# Shaping a minibinder for a YopX family protein

The target is a YopX family protein from the Bacillus subtilis group.

Target sequence: MNTAYRVWDGENMHYGDDVNLTLFIRDKVWTLYKDSAGLCPDIVASSQDGKSVLMWGTGLKDKSLYDGDIVKYGTFNYQKGVICYDTHQATFKIVPVLFYLENAGNGGWTGNSIRKTVPLKVIGDVYQNSELLVGVK

Starting binder: QSFFSEPQIRHWKRNAVEIMRRILEALGVPDAEARLERFKRAIEAAGSDIREARRVLLRELRELERRQ

Predicted complex (target, then binder):
């Protein structure tokens, strides 16, 4: 299972494959450190700074999908959806943008399974591309 | 049907305001701060009525869509 991650710090997105980053998790608190020229690494983001968000990769083979990705999916009438974790079934889902908005980002259970046979394309994410949440087509 | 607990409703409202803030910023809306404050007040005025709060959110999103 791939446990890739990314962190939104309120301004920039940081992907966990950057060798200069260290994600530290302790007692439901996480902190993202980045190597620096100084004696101590810099703190880039934290679960306690009121703005940063940790997002896990889905672990799906042949797909680089993360929690919060905005995708177009389908065959002819592409729809917009958001990749969300469904805590009830413990898996990632594609949630139609309307349902995502109606549940203010907590609607993973309203989504559909991510099927390998349905084409999808990542077009952005809900932090860097919030304008894509307007207009449900 | 109010299946949401009081903490869940508060969480929903906080997320809705934050989502709206990001959308208004990303769209570059003139008077964004005033629109956000009006939206926050409308969400707060819905109290524990999650259906009304959802209607407030969707109404604002439709208005933004029309302006595009």
């Amino acid at each position: 299972m791939n446990t890739a991650y990314r962190v939104w710090d309120g301004e920039n997105m940081h992907y966990g494959d950057d060798v200069n980053l260290t994600l530290f998790i302790r007692d439901k608190v996480w902190t993202l450190y980045k190597d620096s020229a100084g004696l101590c690494p810099d703190i880039v983001a934290s679960s306690q700074d009121g703005k940063s968000v940790l997002m896990w990769g889905t672990g799906l083979k042949d797909k680089s999908l993360y929690d919060g990705d905005i995708v177009k999916y389908g065959t002819f009438n592409y729809q917009k959806g958001v990749i969300c974790y469904d805590t009830h079934q413990a898996t990632f889902k594609i949630v139609p943008v309307l349902f995502y908005l109606e549940n203010a980002g907590n609607g993973g259970w309203t989504g559909n399974s991510i099927r390998k046979t349905v084409p999808l394309k990542v077009i952005g994410d809900v932090y860097q591309n919030s304008e894509l949440l307007v207009g449900v087509k | 049907q109010s299946f949401f607990s009081e903490p869940q409703i508060r969480h929903w409202k906080r997320n809705a305001v934050e989502i709206m803030r990001r959308i208004l910023e990303a769209l570059g809306v003139p008077d964004a701060e005033a629109r956000l404050e009006r939206f926050k007040r409308a969400i707060e005025a819905a109290g524990s009525d999650i259906r009304e709060a959802r209607r407030v959110l969707l109404r604002e999103l439709r208005e933004l869509e029309r302006r595009q």

All structures and binding outcomes here are predictions, with no affinity measurements behind them.

## Helices 1 and 3

Problem: What do A16N in binder helix 1 and L64F in helix 3 do?

Solution: Predicted affinity falls sharply. Binder Ala16 and Leu64 only graze target Ala104 and Val134, respectively. Larger side chains may crowd these spots, but the variant cannot be placed reliably. The starting design remains the parent sequence.

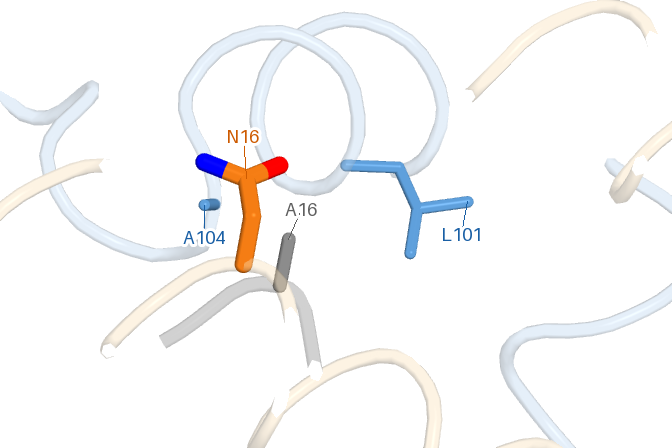
A16N near target Leu101 and Ala104, with the old side chain gray, the new one orange and target residues blue. In every panel, a dashed line is a polar contact in that particular model; a bond that most other predictions lack is treated as absent in the text.

Problem: How does the binder respond to A26F in helix 1 and Q68L at its tail?

Solution: Predicted affinity drops steeply. Binder Ala26 fits against target Ser130 and Glu131, while Gln68 brushes target Val134. No dependable pose emerges; perhaps phenylalanine is too bulky for alanine's place.

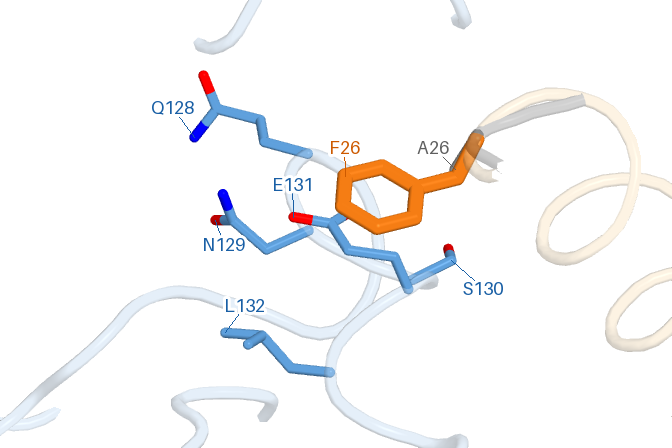
A26F beside target Ser130 and Glu131.

Problem: What follows from A16L with E65Y?

Solution: A large fall in predicted affinity follows. Binder Glu65, in helix 3, originally rests on target Val134 and Gly135. Both changes add bulk near the target, a possible cause, though the variant's placement is uncertain.

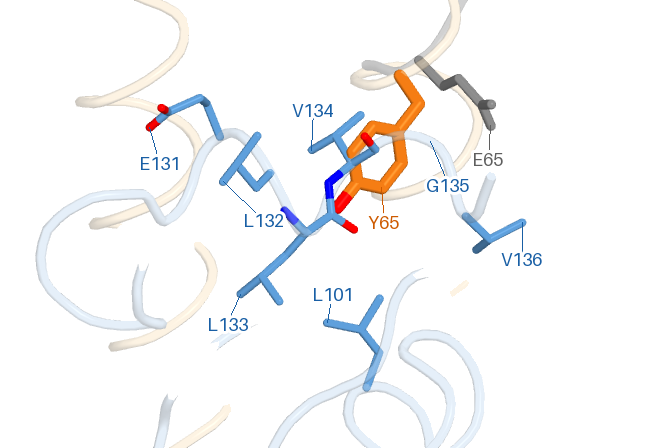
E65Y near target Val134 and Gly135.

Problem: How do R22A and E65K fare?

Solution: Predicted affinity falls. Binder Arg22 hydrogen-bonds to the backbone of target Val126 and lies against Tyr127. Alanine cannot supply that side-chain bond. The binder shifts, its Ala22 meeting target Val134 and its Lys65 finding no lasting partner.

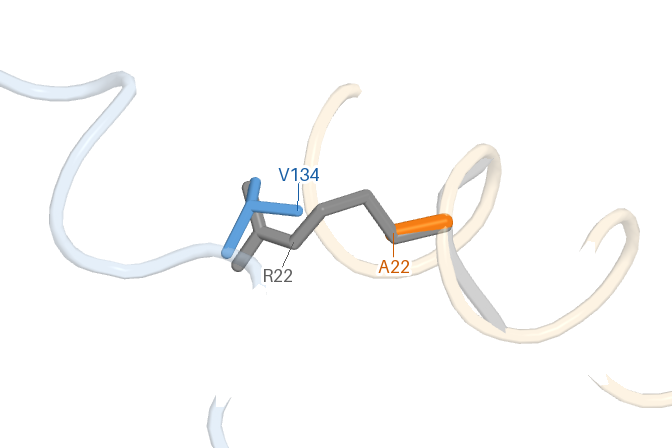
R22A with target Val134.

Problem: What happens with H11F, I19S and E65Q?

Solution: Predicted affinity falls a long way, and no reliable pose remains. In the parent sequence, His11 skims target Asn106 and Ile19 covers target Ala104. Small, polar serine may forfeit that nonpolar cover, though this trial cannot separate the changes.

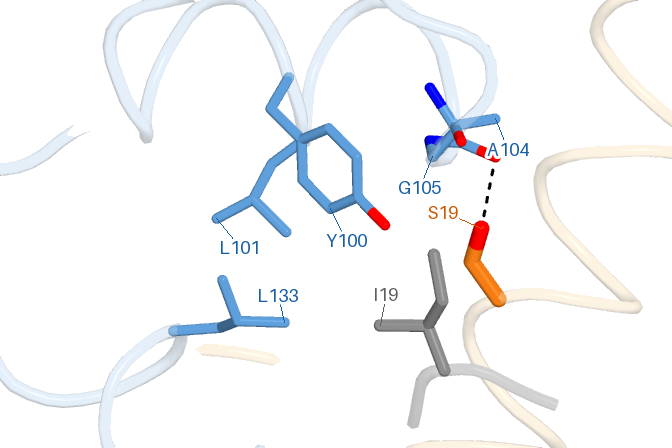
I19S near target Leu101, Ala104 and Gly105.

## Helix 1 and its surroundings

Problem: What comes of S2R in the opening loop and W12R in helix 1?

Solution: Predicted affinity falls. Binder position 2 has no steady partner either way. Like Trp12, Arg12 hydrogen-bonds to the backbone of target Glu102, and it adds a bond to Asn103, but it loses the ring's packing against Glu102 and Ala104. Binder Arg54 gains a salt bridge to target Glu102, yet both it and Arg22 lose their bonds to the target backbone. The gains apparently fail to cover the losses.

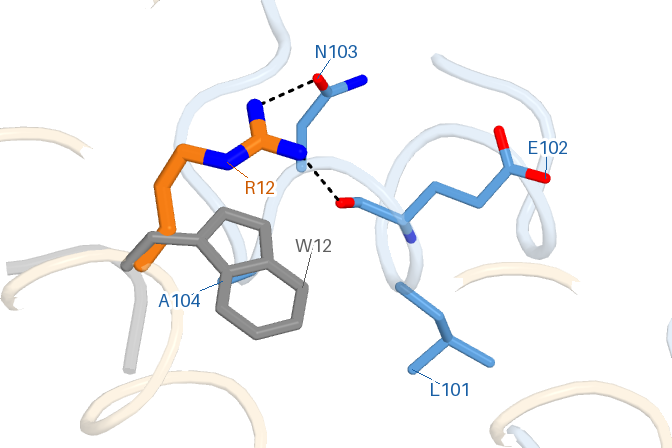
W12R beside target Glu102, Asn103 and Ala104.

Problem: What if W12R comes with H11Q and E65L?

Solution: The fall in predicted affinity is large. The changes replace binder side chains facing both the Glu102 and Val134 regions of the target. Without a trustworthy pose, contacts cannot explain the loss.

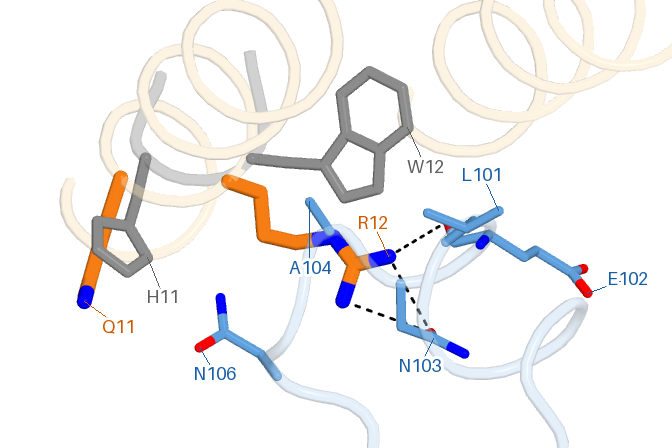
W12R and H11Q near target Glu102, Asn103 and Asn106.

Problem: Where do R22Y, A26P and E65M lead?

Solution: Predicted affinity falls heavily. The binder repositions, with Tyr22 against target Val134 and Gly135, bonding to the backbone of Gly135 instead of Val126. Binder Pro26 and Met65 hold no stable contacts. Proline, lacking a backbone NH, may also distort helix 1.

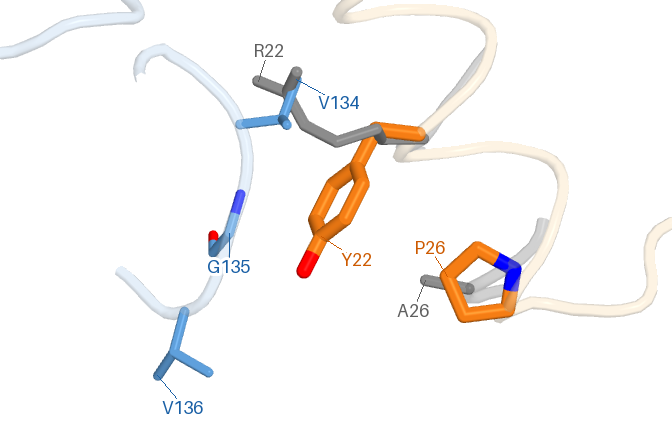
R22Y and A26P with target Val134, Gly135 and Val136.

Problem: How do R10E, W12R and I23V work together?

Solution: Predicted affinity ends up far lower. Binder Arg10 has no regular partner, whereas Ile23 nestles against target Ser130, Leu133 and Val134. Reduced packing at binder positions 12 and 23 could contribute, but the new arrangement is unresolved.

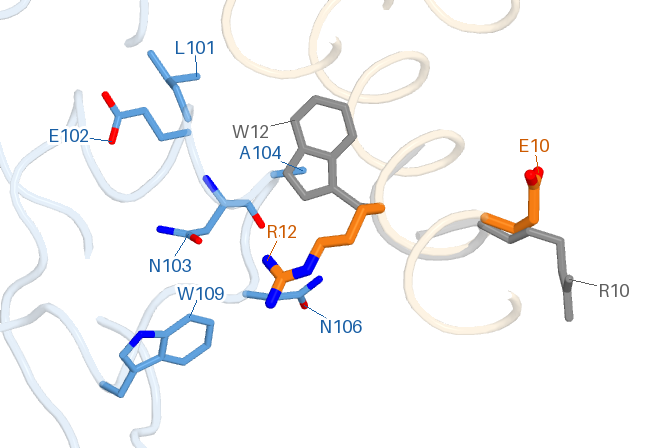
W12R and R10E with target Glu102, Asn106 and Trp109.

Problem: What about H11R, W12R and E65L?

Solution: Predicted affinity again falls sharply, with no credible pose. Arginine at binder position 11 fares like glutamine did, casting suspicion on the shared W12R and E65L without isolating either.

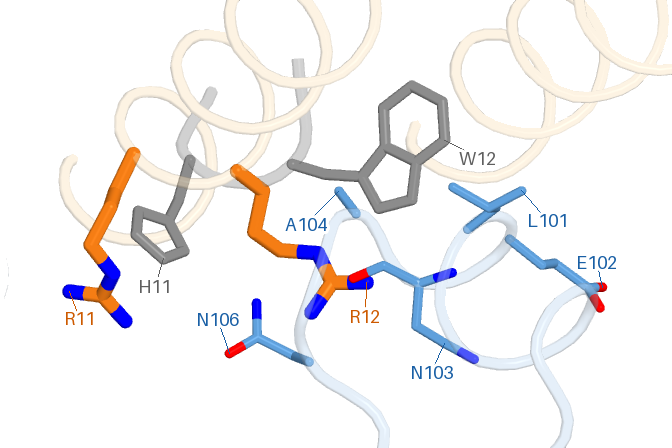
W12R and H11R near target Glu102, Ala104 and Asn106.

## Around target Leu101, Leu133 and Val134

Problem: What is the effect of E6P, A42D and L61F?

Solution: Predicted affinity rises. In helix 3, binder Leu61 touches target Leu101, and the larger Phe61 reaches Val134 too. Bridging these nonpolar side chains plausibly helps, although binder positions 6 and 42, without steady target contacts in helices 1 and 2, could act indirectly. All three changes enter the parent sequence.

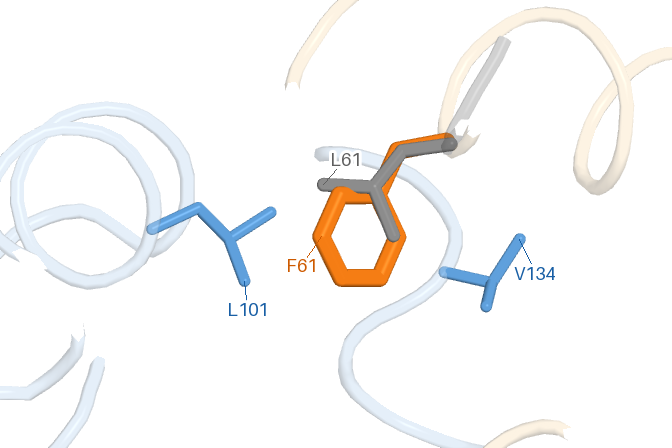
L61F with target Leu101 and Val134.

Problem: How does this parent sequence take W12R and I23V?

Solution: Predicted affinity is about level. Binder Arg12 keeps the bond to target Glu102's backbone but loses packing against Ala104. Binder Val23 lets go of target Val134, while Phe61 gains target Leu133, perhaps compensating. Neither change is kept.

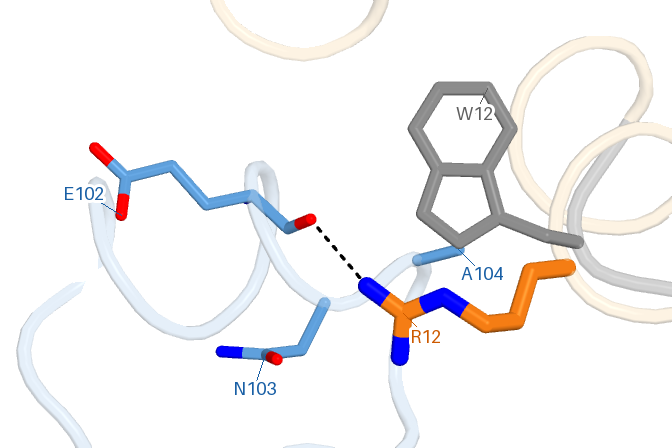
W12R beside target Glu102, Asn103 and Ala104.

Problem: What do I19Y, I23R and F61W produce?

Solution: Predicted affinity drops far. In a rearranged complex, binder Tyr19 and Trp61 both meet target Leu98 and Leu101, while Arg23 has no settled partner. Extra bulk and a charge in a largely nonpolar site probably disrupt the earlier fit.

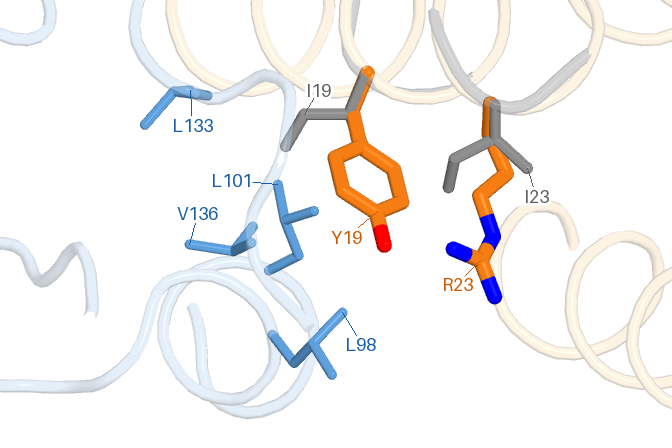
I19Y and I23R with target Leu98, Leu101 and Leu133.

Problem: What if I23V is paired with R62E in helix 3?

Solution: Predicted affinity rises. The shorter Val23 keeps target Ser130 and Leu133 but releases Val134, and binder Phe61 again picks up target Leu133. Binder position 62 has no persistent target contact before or after. The same repacking brought no gain alongside W12R, so it alone does not explain the rise. Both changes join the parent sequence.

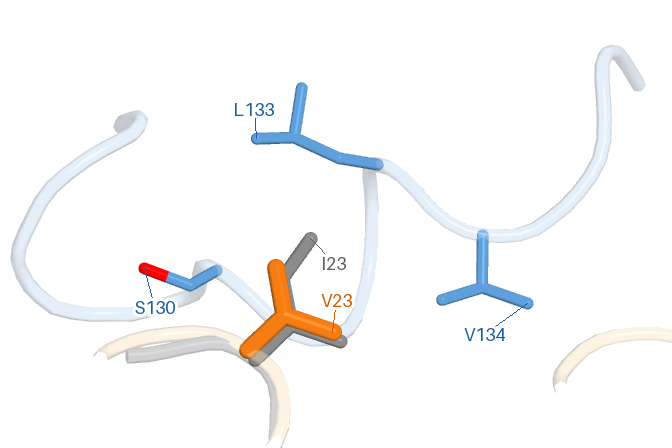
I23V against target Ser130, Leu133 and Val134.

## Around target Val126, Glu131 and Ala104

Problem: What results from R22N with F61S?

Solution: Predicted affinity falls steeply, leaving no convincing pose. Asparagine is probably too short to reproduce binder Arg22's bond to target Val126, and serine lacks the ring that spans target Leu101, Leu133 and Val134.

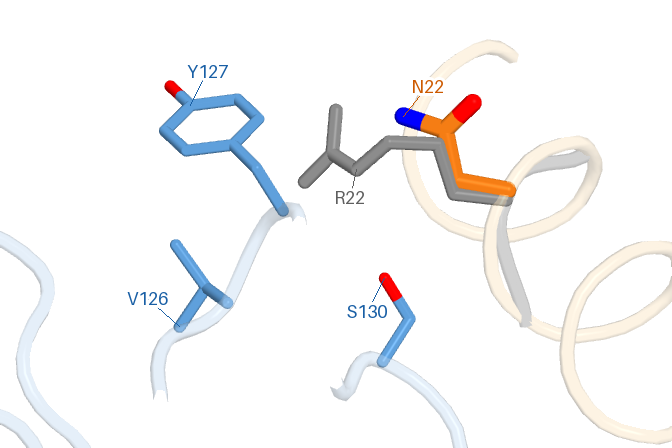
R22N near target Val126, Tyr127 and Ser130.

Problem: How do A26S and L64M compare with the parent sequence?

Solution: Predicted affinity holds roughly steady. Binder Ser26 retains alanine's packing against target Glu131 and adds a hydrogen bond to it. Met64, like leucine, leans on target Val134, but binder Glu65 loses that contact. The new bond may merely replace one to water. Neither change is carried forward.

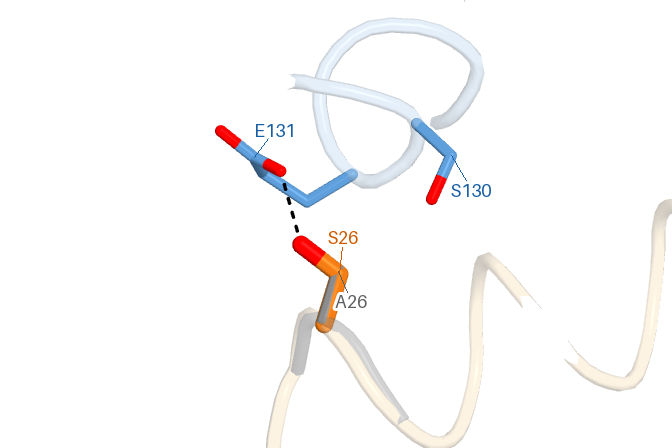
A26S beside target Ser130 and Glu131.

Problem: What happens with H11Y and I19N?

Solution: Predicted affinity falls greatly. Binder Tyr11 sits more firmly against target Asn106 than histidine does, but Asn19 only skims target Tyr100, Ala104 and Gly105, and binder Arg22 loses its bond to target Val126. As with I19S, a polar replacement for isoleucine is a likely but unisolated cause.

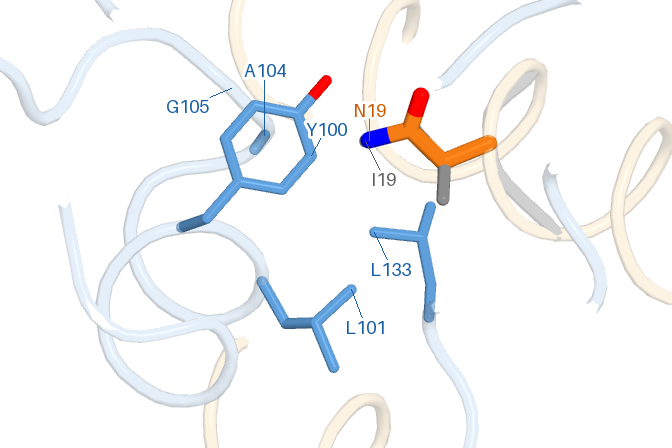
I19N near target Tyr100, Ala104 and Gly105.

## The whole interface

The best design carries E6P, I23V, A42D, L61F and R62E. Its predicted affinity is far above the starting design's, and its interface is modelled with confidence.

Final binder: QSFFSPPQIRHWKRNAVEIMRRVLEALGVPDAEARLERFKRDIEAAGSDIREARRVLLREFEELERRQ

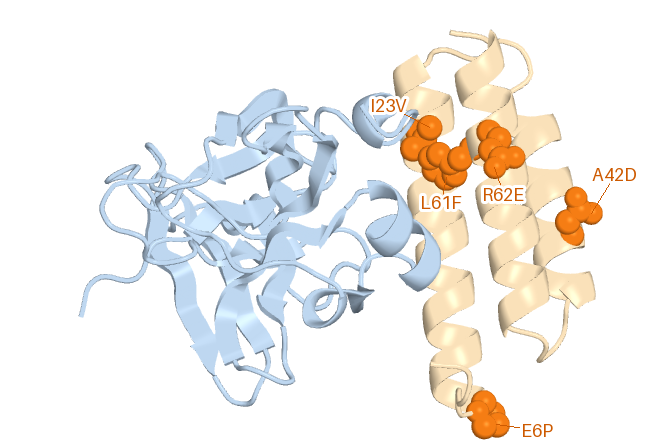
The final complex, with the target pale blue, the binder pale orange and side chains that differ from the start as orange spheres.

On binder helix 1, the predictions favor Trp12, Asn15 and nonpolar Ile19 around target Ala104, with the first two bonding to the target backbone. They also favor long Arg22 reaching target Val126, a branched nonpolar residue at 23 against target Leu133, and a small residue at 26 that joins Leu27 beside target Glu131.

On helix 3, they favor Arg54 bonding to target Glu102 and Asn103, and Phe61 spanning target Leu101, Leu133 and Val134. Binder leucines 57, 58 and 64 flank that ring, and Glu65 rests against target Val134 and Gly135.

Because every trial combines changes, the cautions are tentative: the predictions favor avoiding polar residues at binder position 19, charge at 23, extra bulk at 16, phenylalanine or proline at 26, serine at 61, and replacements for Arg22 or Glu65.